The site on this SnoaL-like domain-containing protein from Actinomycetes poses a problem of mixed chemistry: aliphatic and aromatic side chains lie among charged ones, and a binder must cover the former without stranding the latter. The binder here is a nanobody, numbered sequentially rather than by an antibody scheme. All structures are predicted, and every effect comes from comparing modelled interfaces rather than from measurement.

Target sequence: MTPSEIFDSMRARWLANLPTCEADSLADDVVIETPFAAPGRPTRTEGKQRVLEYTQAGRAVFPVRFDDCRNVVVHETADPEVIVVEYELVGTHTATGVTASAPFIGVLRTRDGKLAHWREYQHTLAIAQAVGQA

Starting nanobody: QVQLVESGGGVVQAGGSLRLSCAASGSTLSKHSNAWYRQAPGNVRRLVAAINFKYNIINYEDSVRGRFTISRDNAENTVSLQMNSLKPEDTAIYYCNVLDNEGFLDPPISSWGQGTQVTVSS

The two are predicted to dock like this:
Amino acid sequence: MTPSEIFDSMRARWLANLPTCEADSLADDVVIETPFAAPGRPTRTEGKQRVLEYTQAGRAVFPVRFDDCRNVVVHETADPEVIVVEYELVGTHTATGVTASAPFIGVLRTRDGKLAHWREYQHTLAIAQAVGQA
Amino acid sequence: QVQLVESGGGVVQAGGSLRLSCAASGSTLSKHSNAWYRQAPGNVRRLVAAINFKYNIINYEDSVRGRFTISRDNAENTVSLQMNSLKPEDTAIYYCNVLDNEGFLDPPISSWGQGTQVTVSS
Repeated sequence: MTPSEIFDSMRARWLANLPTCEADSLADDVVIETPFAAPGRPTRTEGKQRVLEYTQAGRAVFPVRFDDCRNVVVHETADPEVIVVEYELVGTHTATGVTASAPFIGVLRTRDGKLAHWREYQHTLAIAQAVGQA
Repeated sequence: QVQLVESGGGVVQAGGSLRLSCAASGSTLSKHSNAWYRQAPGNVRRLVAAINFKYNIINYEDSVRGRFTISRDNAENTVSLQMNSLKPEDTAIYYCNVLDNEGFLDPPISSWGQGTQVTVSS
């Protein structure tokens, strides 16, 4: 899979209320990073098993259902295995029914057609506000 | 870091029941979401059930829905998994963990314990 195809799969899974990643799409040594994570929260997860554990957990307990992933802009780089993607996730809080959105930037690297690195820059304040509106 | 101890595993015939328990030491479970995972031989550890107590959200893997029930006892600081109508494919090591209530890509907060073995004979 190309970097864009992997992002398209992640987007489709978010909208289907599924975990971000599936095992077949991940390199064994995959890394996920969230550099803008709130203080005290982890910024790096390494390895296929840990990534699968975390993305399943996040989907299962996160109080927001994703309704749309819009304003997608894919920037190709000089490295054909690397893209930068801008996107906006729209979600509805499962307890309150309130809808909110937040913009994101992701840097996505593949190796041998699999996700090797995903670095997601989150709008942390907007996410905290959307979750806390419950 | 919160340490968790799983118990209640064993060998049971298909159609039987087991109740797993997960106890925390050094901290309370009441501030967090909780989950049970399982790992069959040769497979990755996968989520079975999760509960977000803050927002009253409970989720189950499709293959266990209607058969397994996750619950929490705040007075005893424990999380339980009631497993009914057990099948051979439920055979695995079962682990519990503590999750952030508000994270989407956040890792489990506690370290993984040894788990508790569940074996379902046909």

Mutations refer to the nanobody, and target residues are marked as such. Each variant is made from and compared with the baseline, the best design up to that point.

## Variant 1: Y55Q

If the binder undergoes Y55Q, its complex with the target is predicted to form far less readily. In CDR2, Y55 rests against target P63, H93 and A95 and hydrogen-bonds to the backbone of target V131. Glutamine yields no reliable pose, perhaps because it lacks the ring's surface and reach.

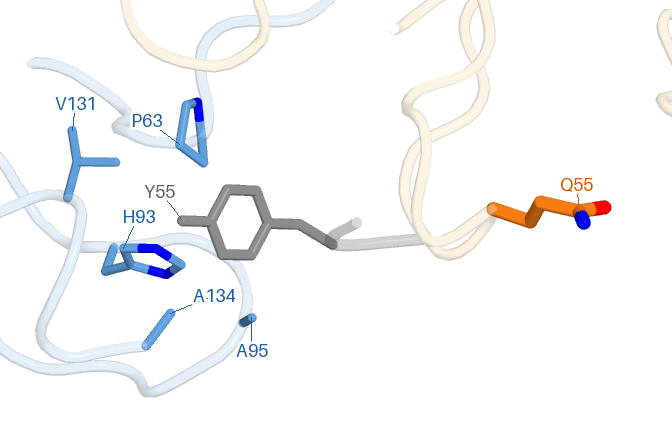
Y55Q laid onto the baseline pose near target P63, H93 and V131, with the old side chain gray, the new one orange and target residues blue. Only one of the repeated predictions is pictured each time, with dashes for its possible hydrogen bonds; some don't hold up in repeat predictions, and the text doesn't count them.

## Variant 2: S33L

In predicted binding, the S33L variant is impaired. Leucine touches target V61, as this CDR1 serine does, but the binder shifts, bringing Y37 onto target A57 and taking L99 off target V61. The larger side chain may need more room than is available.

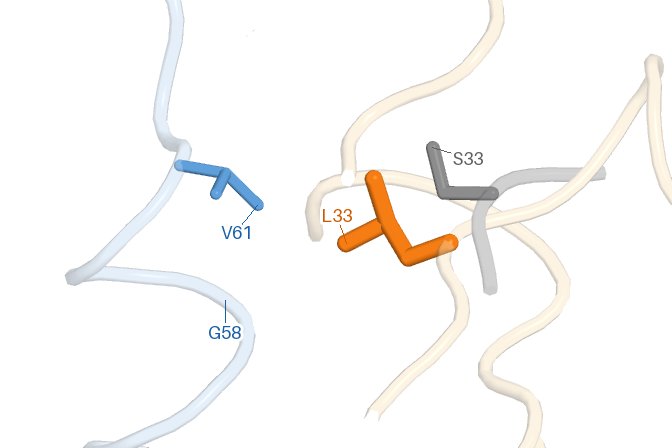
S33L beside target G58 and V61.

## Variant 3: S33T

The binder bearing S33T underperforms the baseline in the model. Threonine keeps the contact with target V61, while L99 loses it and CDR3 gains contacts with target T34, A37 and R41. Even an added methyl group appears unwelcome, though the contacts do not show why.

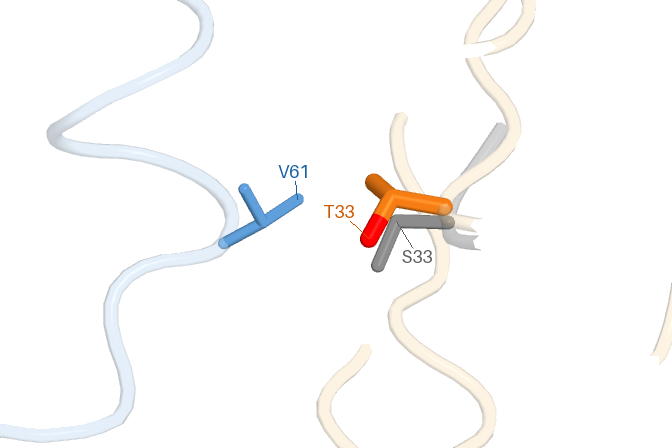
S33T beside target V61.

## Variant 4: A50E and D100S

The model estimates that A50E with D100S greatly diminishes binding. A50 in CDR2 only grazes target A60 and V61, while D100 in CDR3 forms a salt bridge with target R41. No dependable pose emerges. A carboxylate against nonpolar surface or the missing salt bridge could each be responsible.

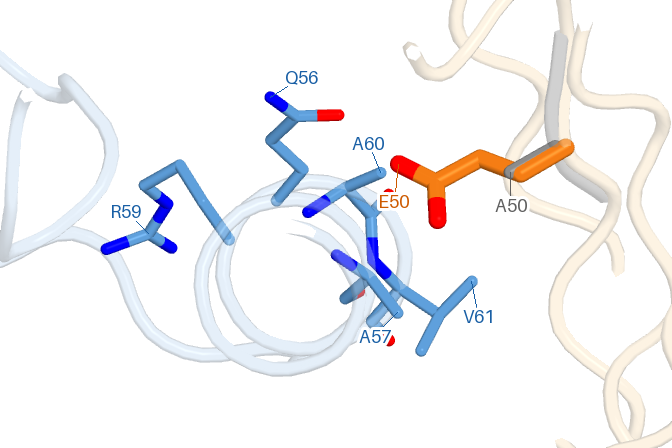
A50E laid onto the baseline pose near target A60 and V61.

## Variant 5: F104W

With F104W, the complex is expected to form about as readily. In CDR3, the phenylalanine lies against target W14, G58, R59, F62 and F66, and tryptophan retains all but G58. This largely aromatic patch seems to accept either ring, and the baseline keeps F104.

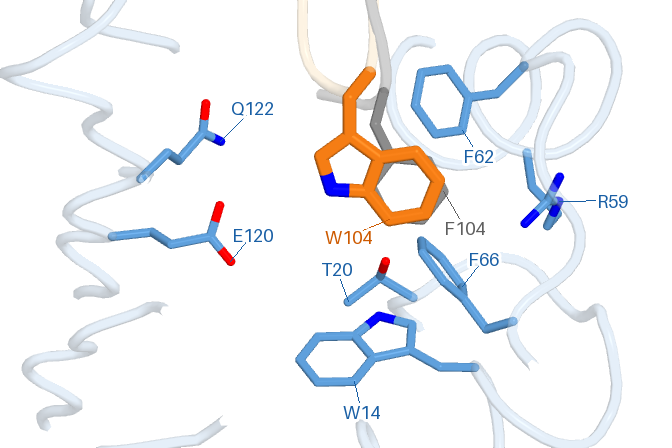
F104W among target W14, R59, F62 and F66.

## Variant 6: Y55L

Modelled binding of the Y55L variant is severely impaired. Leucine is nonpolar but cannot supply tyrosine's flat ring or its hydrogen bond to target V131, and no convincing pose is found. Hydrophobicity alone appears insufficient here.

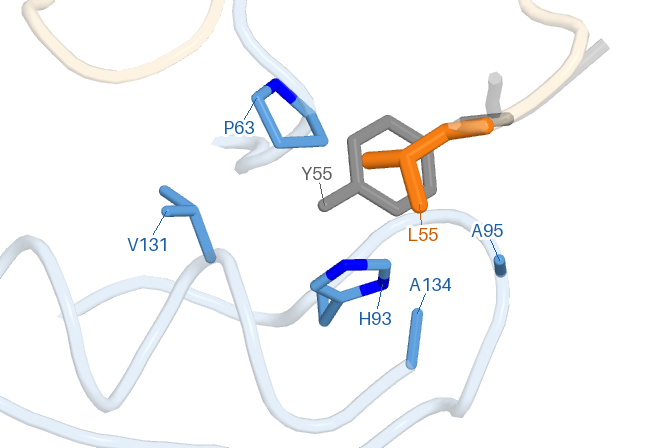
Y55L near target P63, H93 and V131.

## Variant 7: S33P

The binder bearing S33P is predicted to fall short of the baseline. Proline still touches target V61, so the contacts leave the result unexplained. Like leucine and threonine, it is bulkier than serine, and it also constrains the backbone.

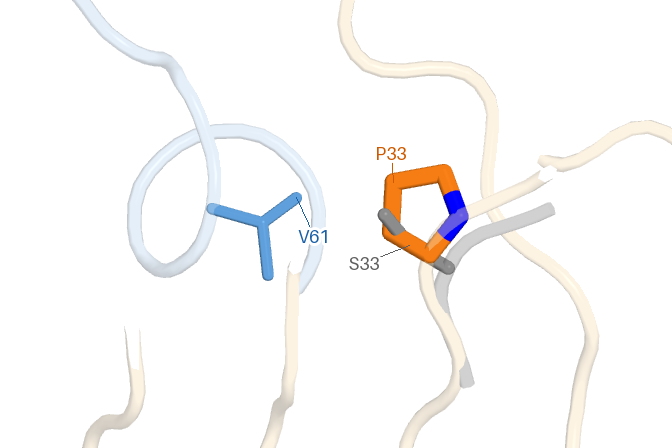
S33P beside target V61.

## Variant 8: D106T and P107M

By the model's estimate, D106T with P107M sharply diminishes binding. In CDR3, T106 trades the aspartate's salt bridge with target R41 for packing and a hydrogen bond at the backbone of target G58. M107 keeps proline's contacts with target P42 and Y54. The binder shifts, and Y37 stops packing against target E53. Lost charge and lost loop rigidity are both plausible causes.

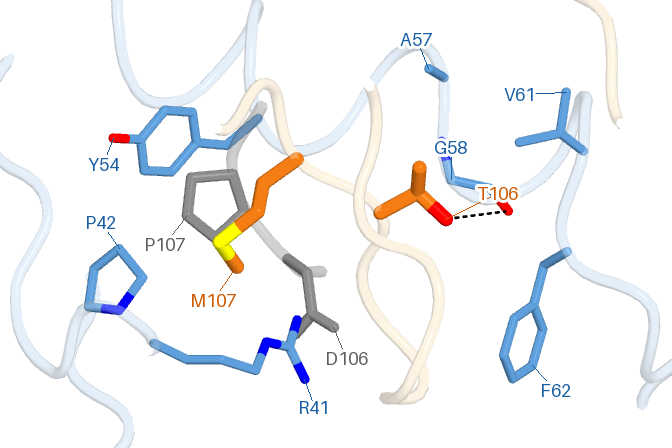
D106T and P107M near target R41, P42, Y54 and G58, with the old binder laid onto the new pose.

## Variant 9: G103Q

If the binder undergoes G103Q, the complex is predicted to form less readily. This CDR3 glycine only brushes target R41, G58 and F62. Glutamine leans on target R41, and neighboring E102 gains a hydrogen bond to target Q133. These polar contacts may not repay the cost of replacing a flexible glycine.

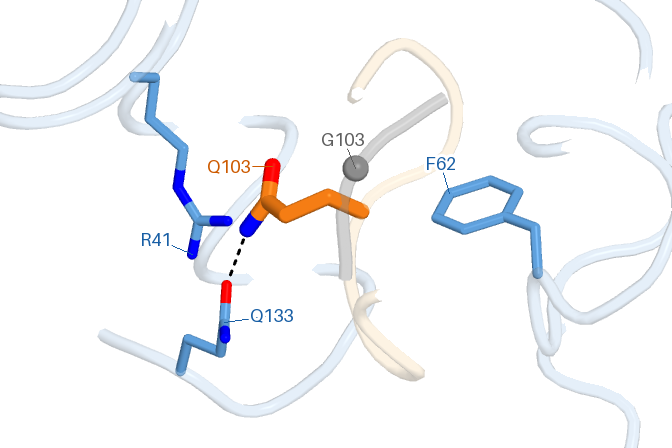
G103Q near target R41, F62 and Q133.

## Variant 10: S110E

In computed binding, the S110E variant is improved. The CDR3 serine has no persistent partner, whereas glutamate forms a salt bridge with target R50. This probably outweighs the new proximity of the binder's R45 to that same positive charge. D100 and E102 also add contacts with target R41, while L99 leaves target V61. S110E enters the baseline.

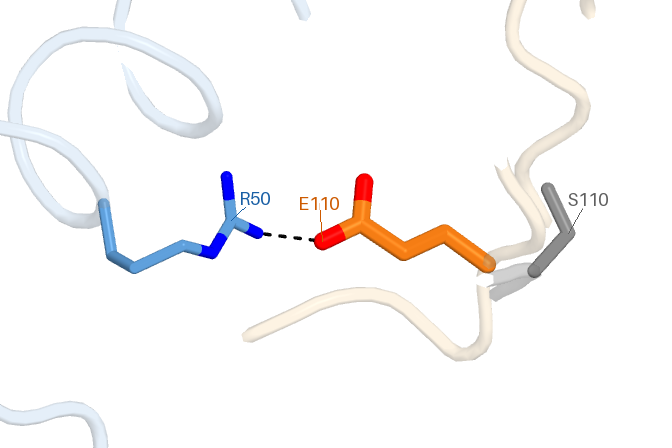
S110E beside target R50.

## Variant 11: S33R

The binder bearing S33R falls far below the baseline in the model, with no reliable pose. A long, charged side chain replaces serine against nonpolar target V61. Every substitution tried here is larger than serine, which suggests limited space.

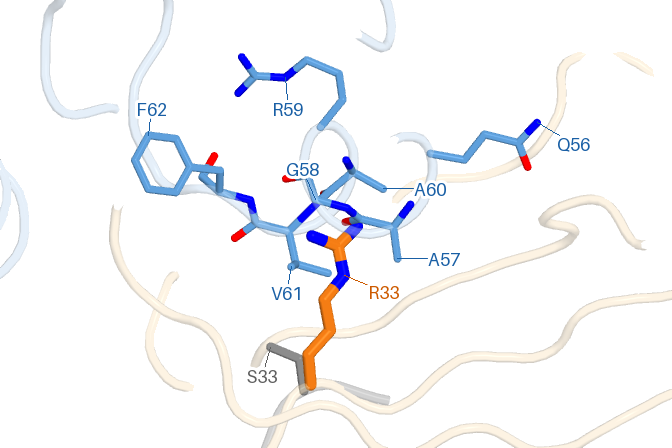
S33R laid onto the baseline pose near target V61.

## Variant 12: F104P

The model estimates that F104P greatly diminishes binding. The phenylalanine's contacts with target W14, R59, F62 and F66 vanish, proline finds no stable partner, and L105 leaves target E120. In this baseline, the loop seems to rely on the ring as its anchor.

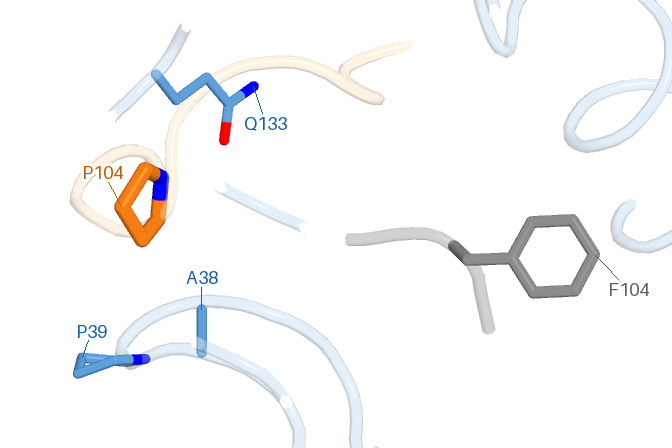
F104P with target A38, P39 and Q133, the old binder laid onto the new pose.

## Variant 13: D106N

With D106N, the complex is expected to form less readily. In the current baseline, D106 hydrogen-bonds to target T34 and Q122 and touches target A37. Asparagine keeps only the bond to T34, and D100 and E102 lose contacts with target R41. The similar shapes suggest that the carboxylate itself matters.

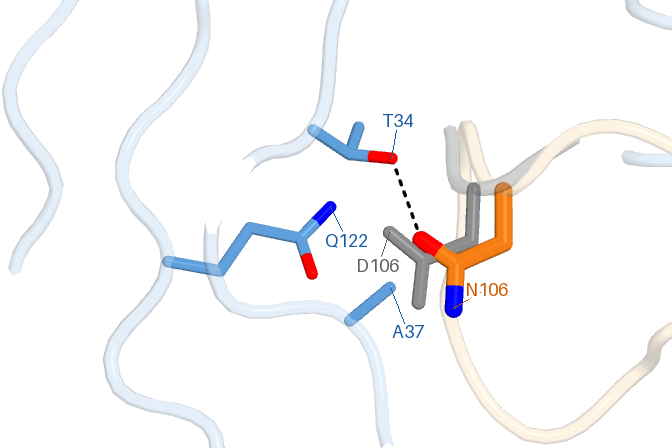
D106N near target T34, A37 and Q122.

## Variant 14: Y55N

Predicted binding of the Y55N variant is severely impaired, and its pose is uncertain. Asparagine is probably too short to cover target P63 and H93 while reaching target V131. Together with glutamine and leucine, it points to a need for tyrosine's combined ring and hydroxyl.

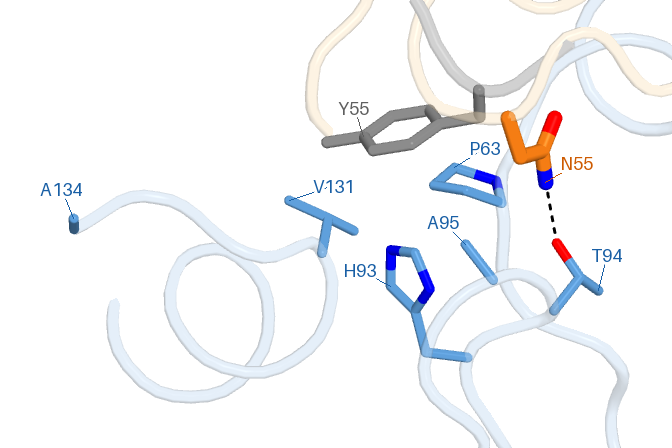
Y55N near target P63, H93 and V131.

## Variant 15: N52Y

The binder bearing N52Y is predicted to perform far worse than the baseline. In CDR2, N52 both touches target V61 and hydrogen-bonds to its backbone. Tyrosine gives no trustworthy pose, possibly because its bulk disrupts this close fit.

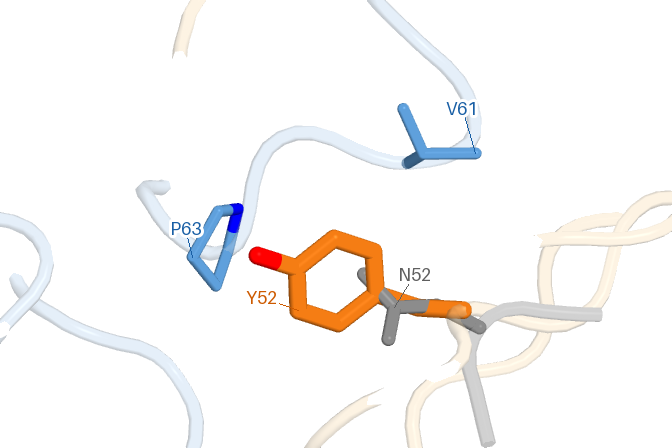
N52Y near target V61 and P63.

## Variant 16: G103W

The model estimates that G103W boosts binding. Where glycine only grazes target F62, tryptophan packs among target F62, F66, L89, F104, E120, Q122 and I127 and hydrogen-bonds to target E120. The indole appears to fill a largely hydrophobic pocket, which glutamine did not reach, while its NH finds an acceptor. G103W is carried forward.

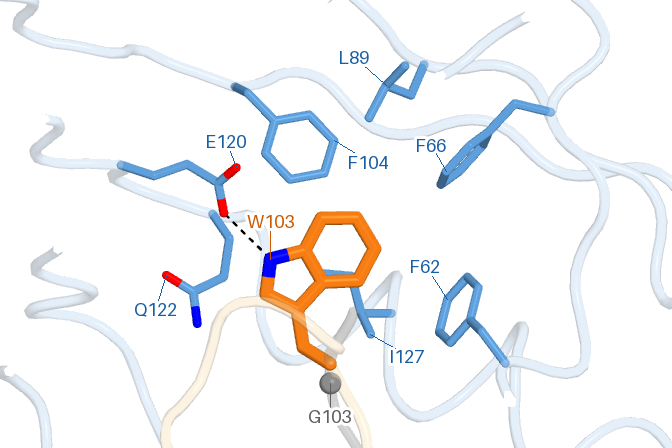
G103W among target F62, F66, L89, F104, E120, Q122 and I127.

## Variant 17: W103K

If the binder undergoes W103K, the complex is predicted to form far less readily. Lysine abandons the pocket and lies against target R41 instead of pairing with target E120. The binder shifts, losing the hydrogen bonds from L105 to target Y54 and from D106 to target T34. The pocket seems to favor a broad ring over a flexible polar chain.

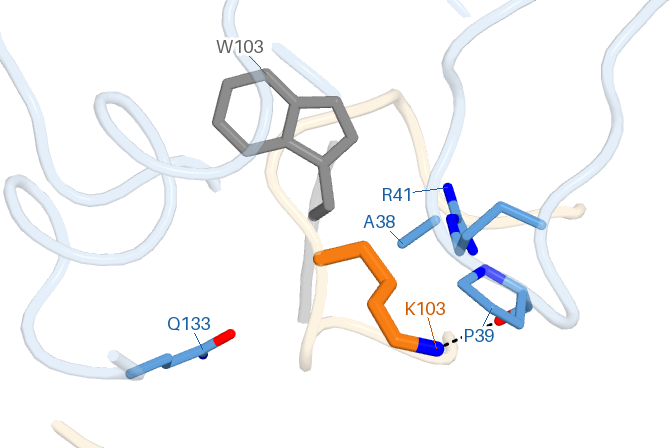
W103K near target R41, with the old binder laid onto the new pose.

## Variant 18: N101F and F104P

In modelled binding, the variant with N101F and F104P is improved. In CDR3, N101 scarcely reaches target R41, whereas F101 packs against target G58 and V61. P104 keeps target G58 and F62 but gives up target W14, R59 and F66, and E102 gains a salt bridge with target R41.

F104P alone was strongly unfavorable, but that baseline lacked both W103 and F101. These rings may now anchor the loop, leaving proline to shape it. Neither mutation is isolated in this background, so the gain belongs to the pair, and both are kept.

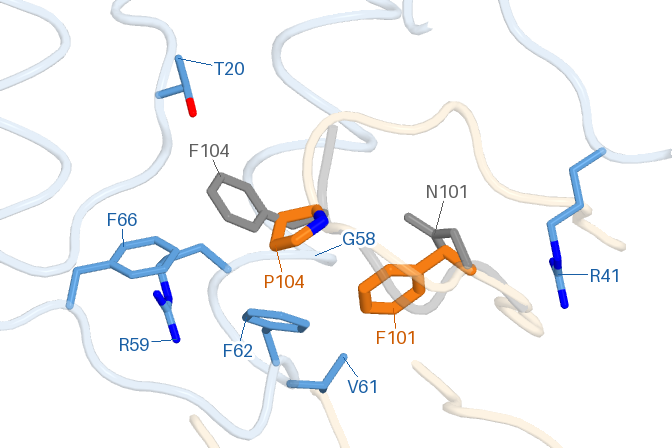
N101F and F104P near target R41, G58, V61 and F62.

## The final design

The best design overall carries N101F, G103W, F104P and S110E. It is predicted to bind far better than the starting nanobody, with a confidently modelled interface.

Final nanobody: QVQLVESGGGVVQAGGSLRLSCAASGSTLSKHSNAWYRQAPGNVRRLVAAINFKYNIINYEDSVRGRFTISRDNAENTVSLQMNSLKPEDTAIYYCNVLDFEWPLDPPIESWGQGTQVTVSS

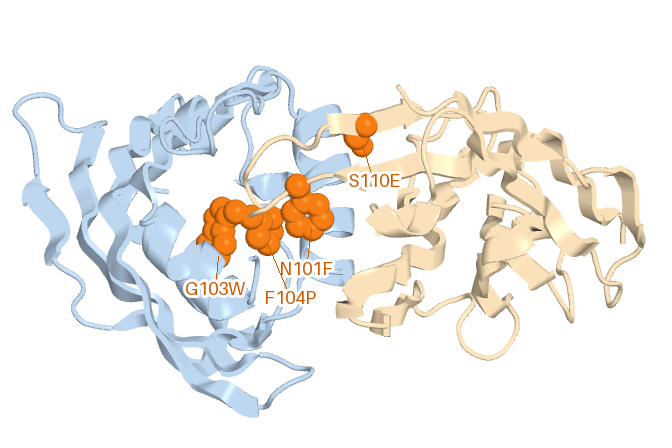
The final complex, with the target pale blue, the binder pale orange and the mutated side chains as orange spheres.

## What the target favors

The predictions favor an aromatic anchor in CDR3, particularly W103 in the pocket formed by target F62, F66, L89 and F104, with a hydrogen bond to target E120. Position 104 accepts phenylalanine or tryptophan, and proline is favored only in the design that also has W103 and F101.

Around this core, the model prefers acidic side chains: E110 opposite target R50, and D106 at target T34 and Q122. D100 and E102 pair with target R41, although their individual contributions are untested. CDR2 is best left with Y55 over target P63 and H93 and with N52 at the backbone of target V61.

The predictions argue against enlarging S33 or N52, replacing Y55 with a nonaromatic residue, neutralizing D106, placing a long polar chain at 103, or removing the ring at 104 with no other anchor in the loop.